Minibinder substitutions against a Spo0A homolog

This site asks a binder to cover exposed hydrophobic side chains while also accommodating the acids and bases that surround them. Burying the first is generally favorable, but burying a charge without a partner is costly. The target is a stage 0 sporulation protein A homolog from Eubacteriales, possibly a single domain of it, and the binder is a 66-residue minibinder. All structures and binding outcomes here come from computational prediction, not from measurement.

Target sequence: MDNKIKVLIVEDDDDFAFLVRQHIAKETDMECVGVAANPNDAIRLSCKLLPHIVLMDLNLSISDLDGVETAKNIRIQSGAKIIILTSLESVKIVEYAVKKAFASDYLFKSQFSILCDTIRQVAGGTTPHQILIRKLILEDLSSAERGVLELMIGNDIGIKSANKTISNQKTSILKKLGLKNTNELIKLLG

Starting binder: HEEDLDAEEEEELAELRKLLRKYRREYYGGSPSEESEEFFDEIEKRFIRFIQRHAERRRRRLEREQ

Predicted complex (target, then binder):
């Protein structure tokens, strides 16, 4: 059974994209299934090729950090896990990007030597980085909201309060996370 | 203005891109030789070291500007 990790590269720098493609090609347990240089192609190819992992650059063409919204949409529409691969080594930029993209991990392009190991770890299951990123994503939720979040993704945490209180908390959670509905929340955090 | 690269860095990057594009043409034009694959391994290492040096210079500059 062929169980290669399928990787889509989203990068507008053709030279760097080629380096990443060749780096992945050296590994026997993964393959590059495509390269997208802009947001529309990234979403289209993710839905067509169904990669396990998308390597996402934060700046694709038009505005700073346009890769963030693209990455979020790829996760919602295709289910692929996102690893942000960026030259922007600012803590504030990375924190913003992983929160808004609901990314599974991030790497600086300067950390290229660990790229394939990072791909393996993310594809293989939940990692310590994913756990920490999840906590960062949820940091603005109250304790009560975190409990309701667990109910929304299907985890039973016990007996609940009144339905109106839970409904108000669901609305607050979606607003704080910038999500349209519970289905998006389940896809991104479930 | 735009640049995080000084003139020496721009010239080095341009040379690395030129070498990389030469190998890329061989790769898509046929079967690269073993010598061409070894050449590519060196281009890859140089490109990544360039990225690492540039990131470190940029980090130091931003820290001074705080």
């Amino acid at each position: 059974m062929d169980n290669k990790i399928k990787v889509l590269i989203v990068e507008d720098d053709d030279d760097f994209a080629f380096l990443v493609r060749q780096h992945i090609a050296k590994e026997t347990d993964m393959e590059c299934v495509g390269v997208a240089a802009n947001p529309n192609d990234a979403i289209r190819l993710s839905c067509k090729l169904l990669p396990h992992i998308v390597l996402m650059d934060l700046n694709l063409s038009i505005s700073d950090l346009d890769g963030v919204e693209t990455a979020k949409n790829i996760r919602i529409q295709s289910g692929a896990k996102i690893i942000i691969l960026t030259s922007l080594e600012s803590v504030k930029i990375v924190e913003y990007a992983v929160k808004k993209a609901f990314a599974s991990d991030y790497l600086f392009k300067s950390q290229f030597s660990i790229l394939c190991d990072t791909i393996r770890q993310v594809a293989g299951g939940t990692t310590p980085h994913q756990i920490l990123i999840r906590k960062l994503i949820l940091e603005d939720l109250s304790s009560a909201e975190r409990g309701v979040l667990e109910l929304m993704i299907g985890n039973d945490i016990g007996i609940k309060s009144a339905n109106k209180t839970i409904s108000n908390q669901k609305t607050s959670i979606l607003k704080k996370l910038g999500l349209k509905n519970t289905n998006e929340l389940i896809k991104l955090l479930g | 203005h735009e640049e995080d690269l000084d003139a020496e860095e721009e010239e080095e990057l341009a040379e690395l891109r030129k070498l990389l594009r030469k190998y890329r043409r061989e790769y898509y034009g046929g079967s690269p030789s073993e010598e061409s694959e070894e050449f590519f391994d060196e281009i890859e290492k140089r490109f990544i070291r360039f990225i690492q040096r540039h990131a470190e210079r940029r980090r130091r500059r931003l820290e001074r500007e705080q």

On the target, a helical stretch presents Phe16, Phe18 and Leu19, with Asp14 and Asp15 at one end and Gln22, His23 and Lys26 toward the other. Nearby loops contribute Asp13, Ser87, Glu89, Lys109, Ser110 and Phe112. The binder meets this surface with two helices. Each candidate is built on and compared with the baseline, the best design up to that point, which is initially the starting binder.

Candidate 1. After L20F+R24Y, the binder is predicted to show a large loss in affinity relative to the baseline. Both positions lie on the binder's first helix. In the baseline, Leu20 rests against the target's Asp15, Phe18 and Leu19, while Arg24 forms a salt bridge with Asp15, hydrogen-bonds to the Asp14 backbone and lies against Phe18. The variant has no reliable placement on the target, so its contacts are unknown. Tyrosine cannot supply the positive charge, and phenylalanine may fit the leucine's space poorly, but either substitution could be responsible.

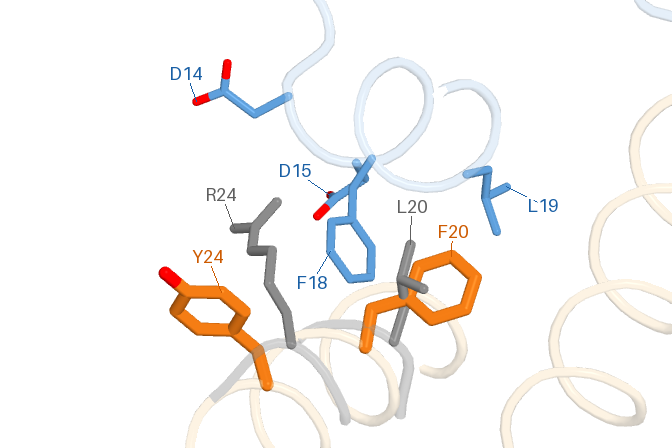
L20F+R24Y laid onto the baseline pose near target Asp14, Asp15, Phe18 and Leu19, with old side chains gray, new ones orange and target residues blue. These views use one predicted model apiece and draw its polar contacts as dashes; the text counts only contacts that most of the models share.

Candidate 2. In simulations of the complex, the L20A+Y28S variant is computed to bind far less favorably than the baseline. Binder Leu20 and Tyr28 both help cover the target's Phe18, and Leu20 also reaches Asp15 and Leu19. Alanine and serine are much smaller, and no convincing complex emerges with them. A plausible reading is that too much nonpolar cover is stripped from the Phe18 ring.

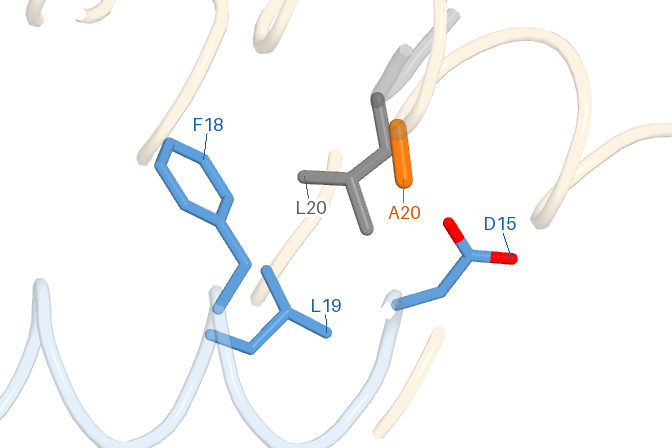
L20A with target Asp15, Phe18 and Leu19.

Candidate 3. With L20V+R24E, the binder is expected to bind much more weakly than the baseline. The prediction does not settle on a binding mode. Valine keeps binder position 20 hydrophobic, but it is shorter than leucine and less suited to a helix. Glutamate puts a negative charge where Arg24 pairs with the target's Asp15. Repulsion is a likely contributor, although it cannot be separated from the change in shape at position 20.

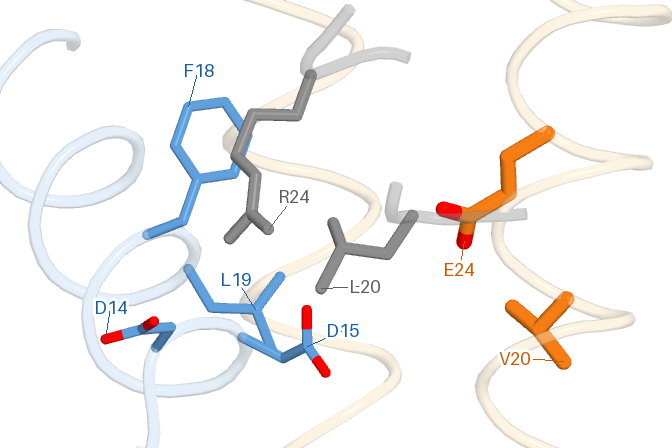
L20V+R24E superimposed on the baseline pose, with target Asp14, Asp15, Phe18 and Leu19.

Candidate 4. Relative to the baseline, R17Y+E44K is predicted to bind far worse. Arg17, on the binder's first helix, forms salt bridges with the target's Asp13 and Asp15. Glu44, on the second, pairs with target Lys26, hydrogen-bonds to His23 and leans on Leu19. The variant cannot be positioned with confidence. Tyrosine removes a charge facing the acidic patch and lysine would set a positive charge opposite Lys26, so charge matching presumably suffers on both sides of the site.

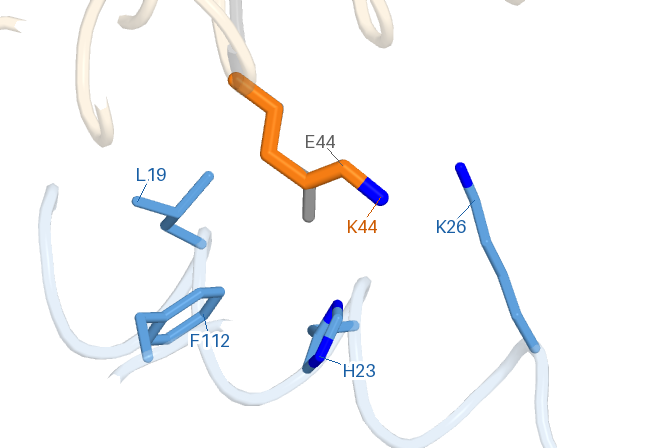
E44K with target Leu19, His23, Lys26 and Phe112.

Candidate 5. In a word, the prediction for R24E+F40D is worse, and by a wide margin. Binder Phe40, on the second helix, normally sits against the target's Phe18, Leu19 and Gln22. Aspartate offers a small, charged group to that largely nonpolar surface, while Glu24 again replaces the arginine that pairs with target Asp15. No dependable pose results. R24E also features in a large loss in candidate 3, so this pair says little about Asp40 alone.

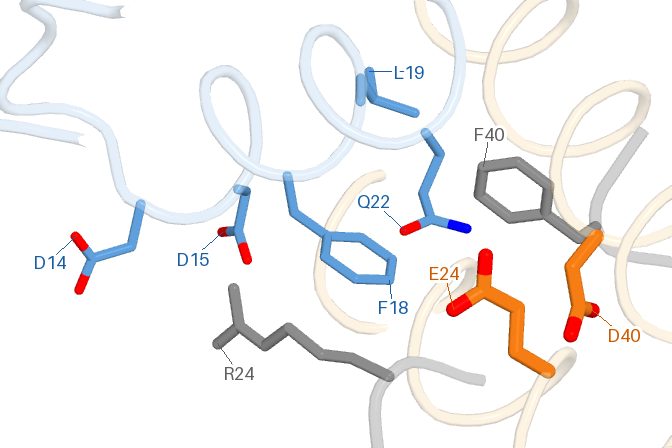
R24E+F40D overlaid on the baseline pose, with target Asp14, Asp15, Phe18, Leu19 and Gln22.

Candidate 6. After R17F+E44A, predicted affinity falls far below that of the baseline. The variant's position on the target is uncertain. Phenylalanine cannot reproduce the salt bridges from binder Arg17 to target Asp13 and Asp15, and alanine cannot stand in for Glu44 at His23 and Lys26. Unlike candidate 4, this pair introduces no opposing charge, which suggests that simply losing these polar interactions is enough to do harm.

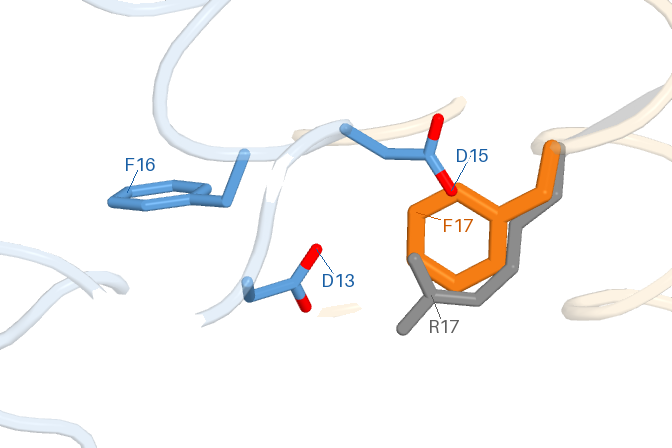
R17F placed on the baseline pose, with target Asp13, Asp15 and Phe16.

Candidate 7. In the modelled complex, L20F+I48A binds much less favorably than the baseline. Ile48, on the binder's second helix, touches the target's Phe112, and alanine is probably too short to do so. Phenylalanine again adds bulk where Leu20 meets target Asp15, Phe18 and Leu19. No trustworthy arrangement is found. Larger and smaller replacements for Leu20 have all fared badly, hinting at a close fit, though each comes with a second substitution.

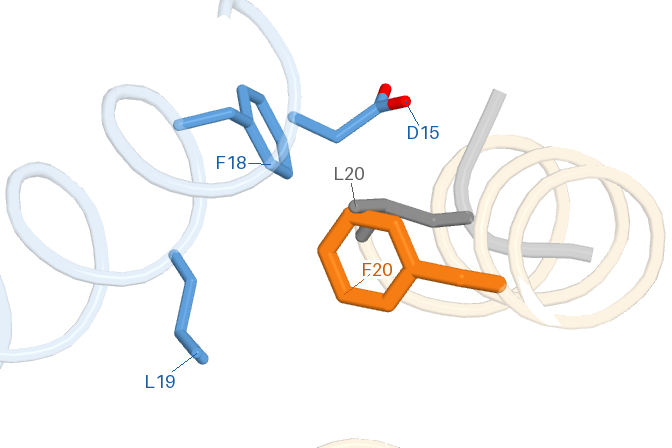
L20F with target Asp15, Phe18 and Leu19.

Candidate 8. The E44I+I48F binder is computed to bind far more weakly than the baseline. Here the new contacts can be read. Binder Ile44 still touches the target's Leu19 but loses the hydrogen bond to His23 and the salt bridge to Lys26. Phe48 keeps the contact with target Phe112 and extends to Phe16 and Leu19. The wider hydrophobic contact apparently does not make up for the missing polar interactions, although the larger ring could carry a cost of its own.

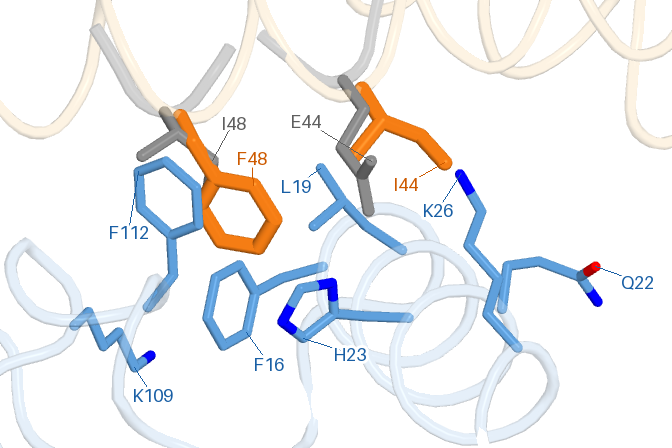
E44I+I48F with target Phe16, Leu19, Gln22, His23, Lys26, Lys109 and Phe112.

Candidate 9. Relative to the baseline, F40W+I51M is predicted to bind better. Both positions are on the binder's second helix. Trp40 meets the same target residues as the phenylalanine, Phe18, Leu19 and Gln22, with a broader ring. Met51 retains the isoleucine's contacts with target Phe16 and Lys109 and trades Ser110 for Phe112. A flexible, unbranched side chain may settle better between the aromatic rings, and the indole may cover more surface, but the gain belongs to the pair. Both substitutions enter the baseline.

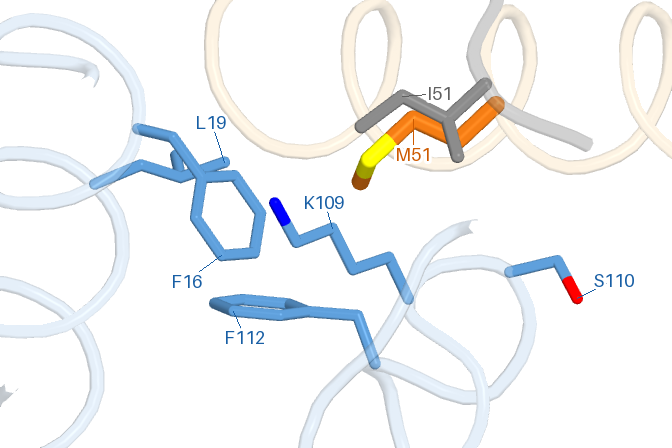
I51M with target Phe16, Leu19, Lys109, Ser110 and Phe112.

Candidate 10. Summed up briefly, the computed outcome for E3Q+W40F is much worse. Binder position 3 is in the N-terminal loop and makes no lasting target contact as either glutamate or glutamine. Position 40, returned to phenylalanine, no longer holds steadily to the target's Phe18, Leu19 and Gln22. Phenylalanine does make those contacts in the starting binder, so the smaller ring alone is not an adequate explanation. The baseline keeps Trp40.

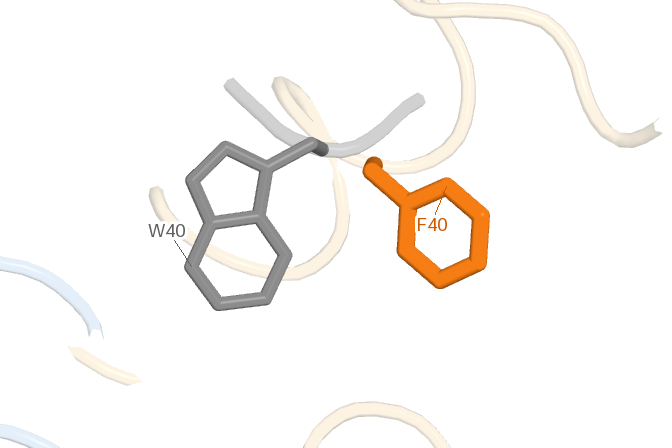
W40F with the baseline binder laid onto the variant's pose, where no target residue is near enough to be drawn.

Candidate 11. After D4E+R17K, the binder is expected to lose affinity relative to the baseline. Binder position 4, also in the N-terminal loop, has no consistent target contact before or after. Lys17 preserves the arginine's salt bridges to target Asp13 and Asp15, as well as its packing against Asp15. Both substitutions conserve charge, and the contacts do not account for the decline.

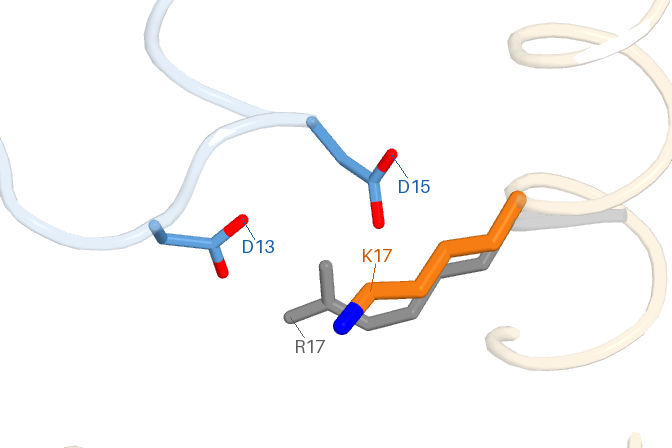
R17K with target Asp13 and Asp15.

Candidate 12. In simulations, the H54R+R58I variant is predicted to bind more favorably than the baseline. These positions lie late in the binder's second helix, where His54 makes no stable target contact and Arg58 only grazes the target's Ser87 and Leu88. The longer Arg54 reaches the Ser87 backbone with a hydrogen bond. Ile58 packs against target Glu89, presumably along the nonpolar part of its side chain, and the unchanged binder Ala55 now touches Glu89 too. Together they appear to seat this end of the helix against the target loop, and both are carried forward.

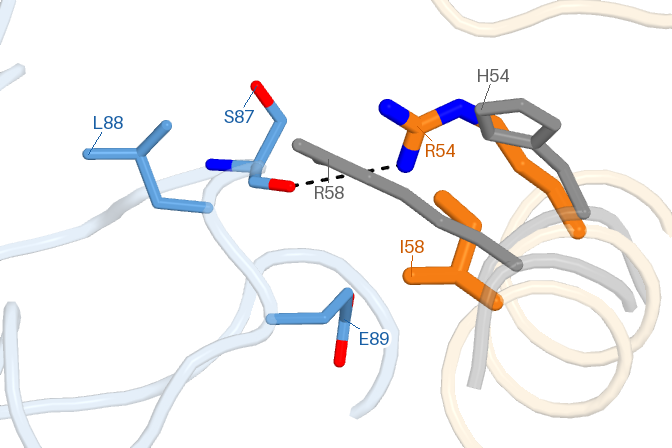
H54R+R58I with target Ser87, Leu88 and Glu89.

Candidate 13. With R17K+W40F, the binder is predicted to bind about as strongly as the baseline. Binder Lys17 keeps the salt bridges to target Asp13 and Asp15. Phe40 holds on to target Leu19 and Gln22 but exchanges Phe18 for Lys26. Elsewhere, binder His1 gains a hydrogen bond to target Asp12, and binder Arg24 loses its salt bridge to Asp15. Tryptophan therefore seems dispensable in this background, in contrast to candidate 10, perhaps because the contacts added in candidate 12 steady the complex. The baseline is unchanged.

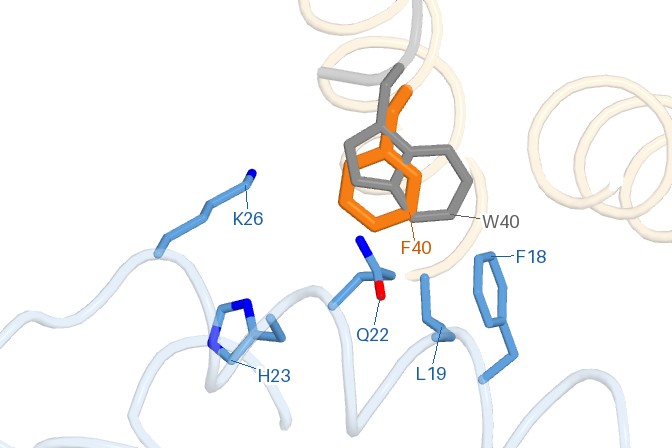
W40F with target Phe18, Leu19, Gln22, His23 and Lys26.

Candidate 14. Relative to the baseline, E44D+A55L is expected to bind much worse. The prediction leaves the binder's placement unresolved. Aspartate retains the charge of binder Glu44 but is one methylene shorter, and may not reach the target's His23 and Lys26. Leucine adds bulk where binder Ala55 lies close against target Glu89 and could push the helix away. Either effect would fit the result.

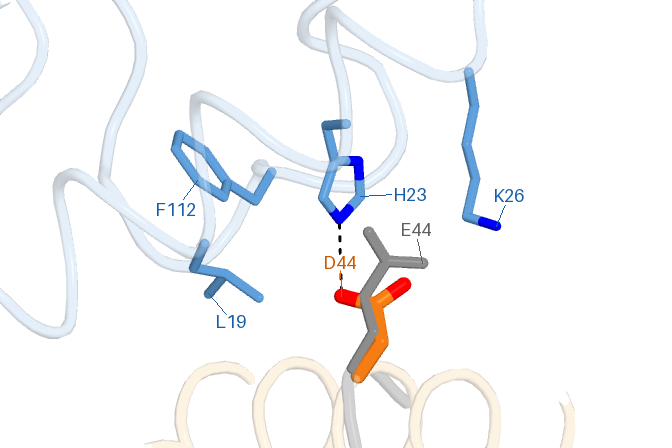
E44D with target Leu19, His23, Lys26 and Phe112.

Candidate 15. In a word, the modelled effect of E3Q+R17K is neutral. Binder position 3 still forms no persistent target contact, and Lys17 again pairs with the target's Asp13 and Asp15. This suggests that either basic residue can serve at position 17, and that neither substitution is inherently harmful despite the losses in candidates 10 and 11. With no gain, neither is adopted.

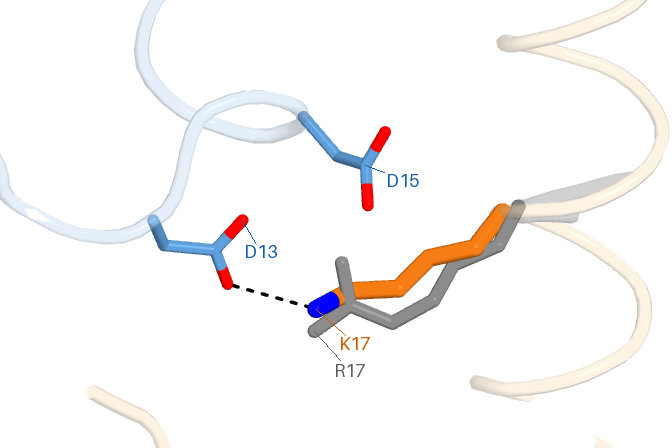
R17K beside target Asp13 and Asp15.

The best design overall is candidate 12, which differs from the starting binder by F40W+I51M+H54R+R58I. It is predicted to bind better than the starting binder, and its interface is modelled with confidence.

Final binder: HEEDLDAEEEEELAELRKLLRKYRREYYGGSPSEESEEFWDEIEKRFIRFMQRRAERIRRRLEREQ

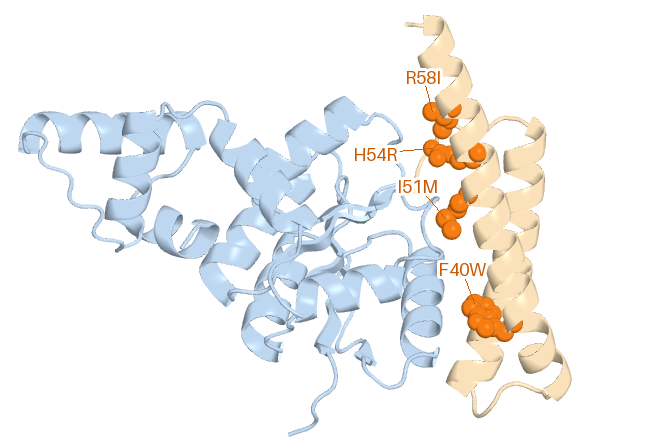
The whole final complex, with the target pale blue, the binder pale orange and side chains that differ from the start shown as orange spheres.

The predictions favor a binder with a hydrophobic center flanked by matched charges, though the paired substitutions make single-position preferences tentative. On the first helix, Arg17, Arg21 and Arg24 face the target's acidic patch from Asp13 to Asp15, and lysine appears acceptable at position 17. Binder Leu20, Tyr23, Tyr27 and Tyr28 cover target Phe18.

On the second helix, the favored residue at position 40 is an aromatic over target Leu19 and Gln22, with tryptophan also reaching Phe18 in the final design. Binder Phe47 adds cover for Leu19, Ile48 meets target Phe112, and Met51 lies against Phe16, Lys109 and Phe112. Binder Asp41 and Glu44 pair with target Lys26, and Glu44, which also bonds to His23, is best left as glutamate. At the target loop bearing Ser87 and Glu89, the favored combination is a long hydrogen-bond donor at binder position 54, a small residue at 55 and a nonpolar one at 58.

The predictions argue against removing or reversing the charges at binder positions 17, 24 and 44, shortening Glu44, resizing Leu20, putting small or acidic residues in place of those that cover the target's aromatic rings, and crowding position 55. The substitutions tried in the binder's N-terminal loop offer no predicted benefit.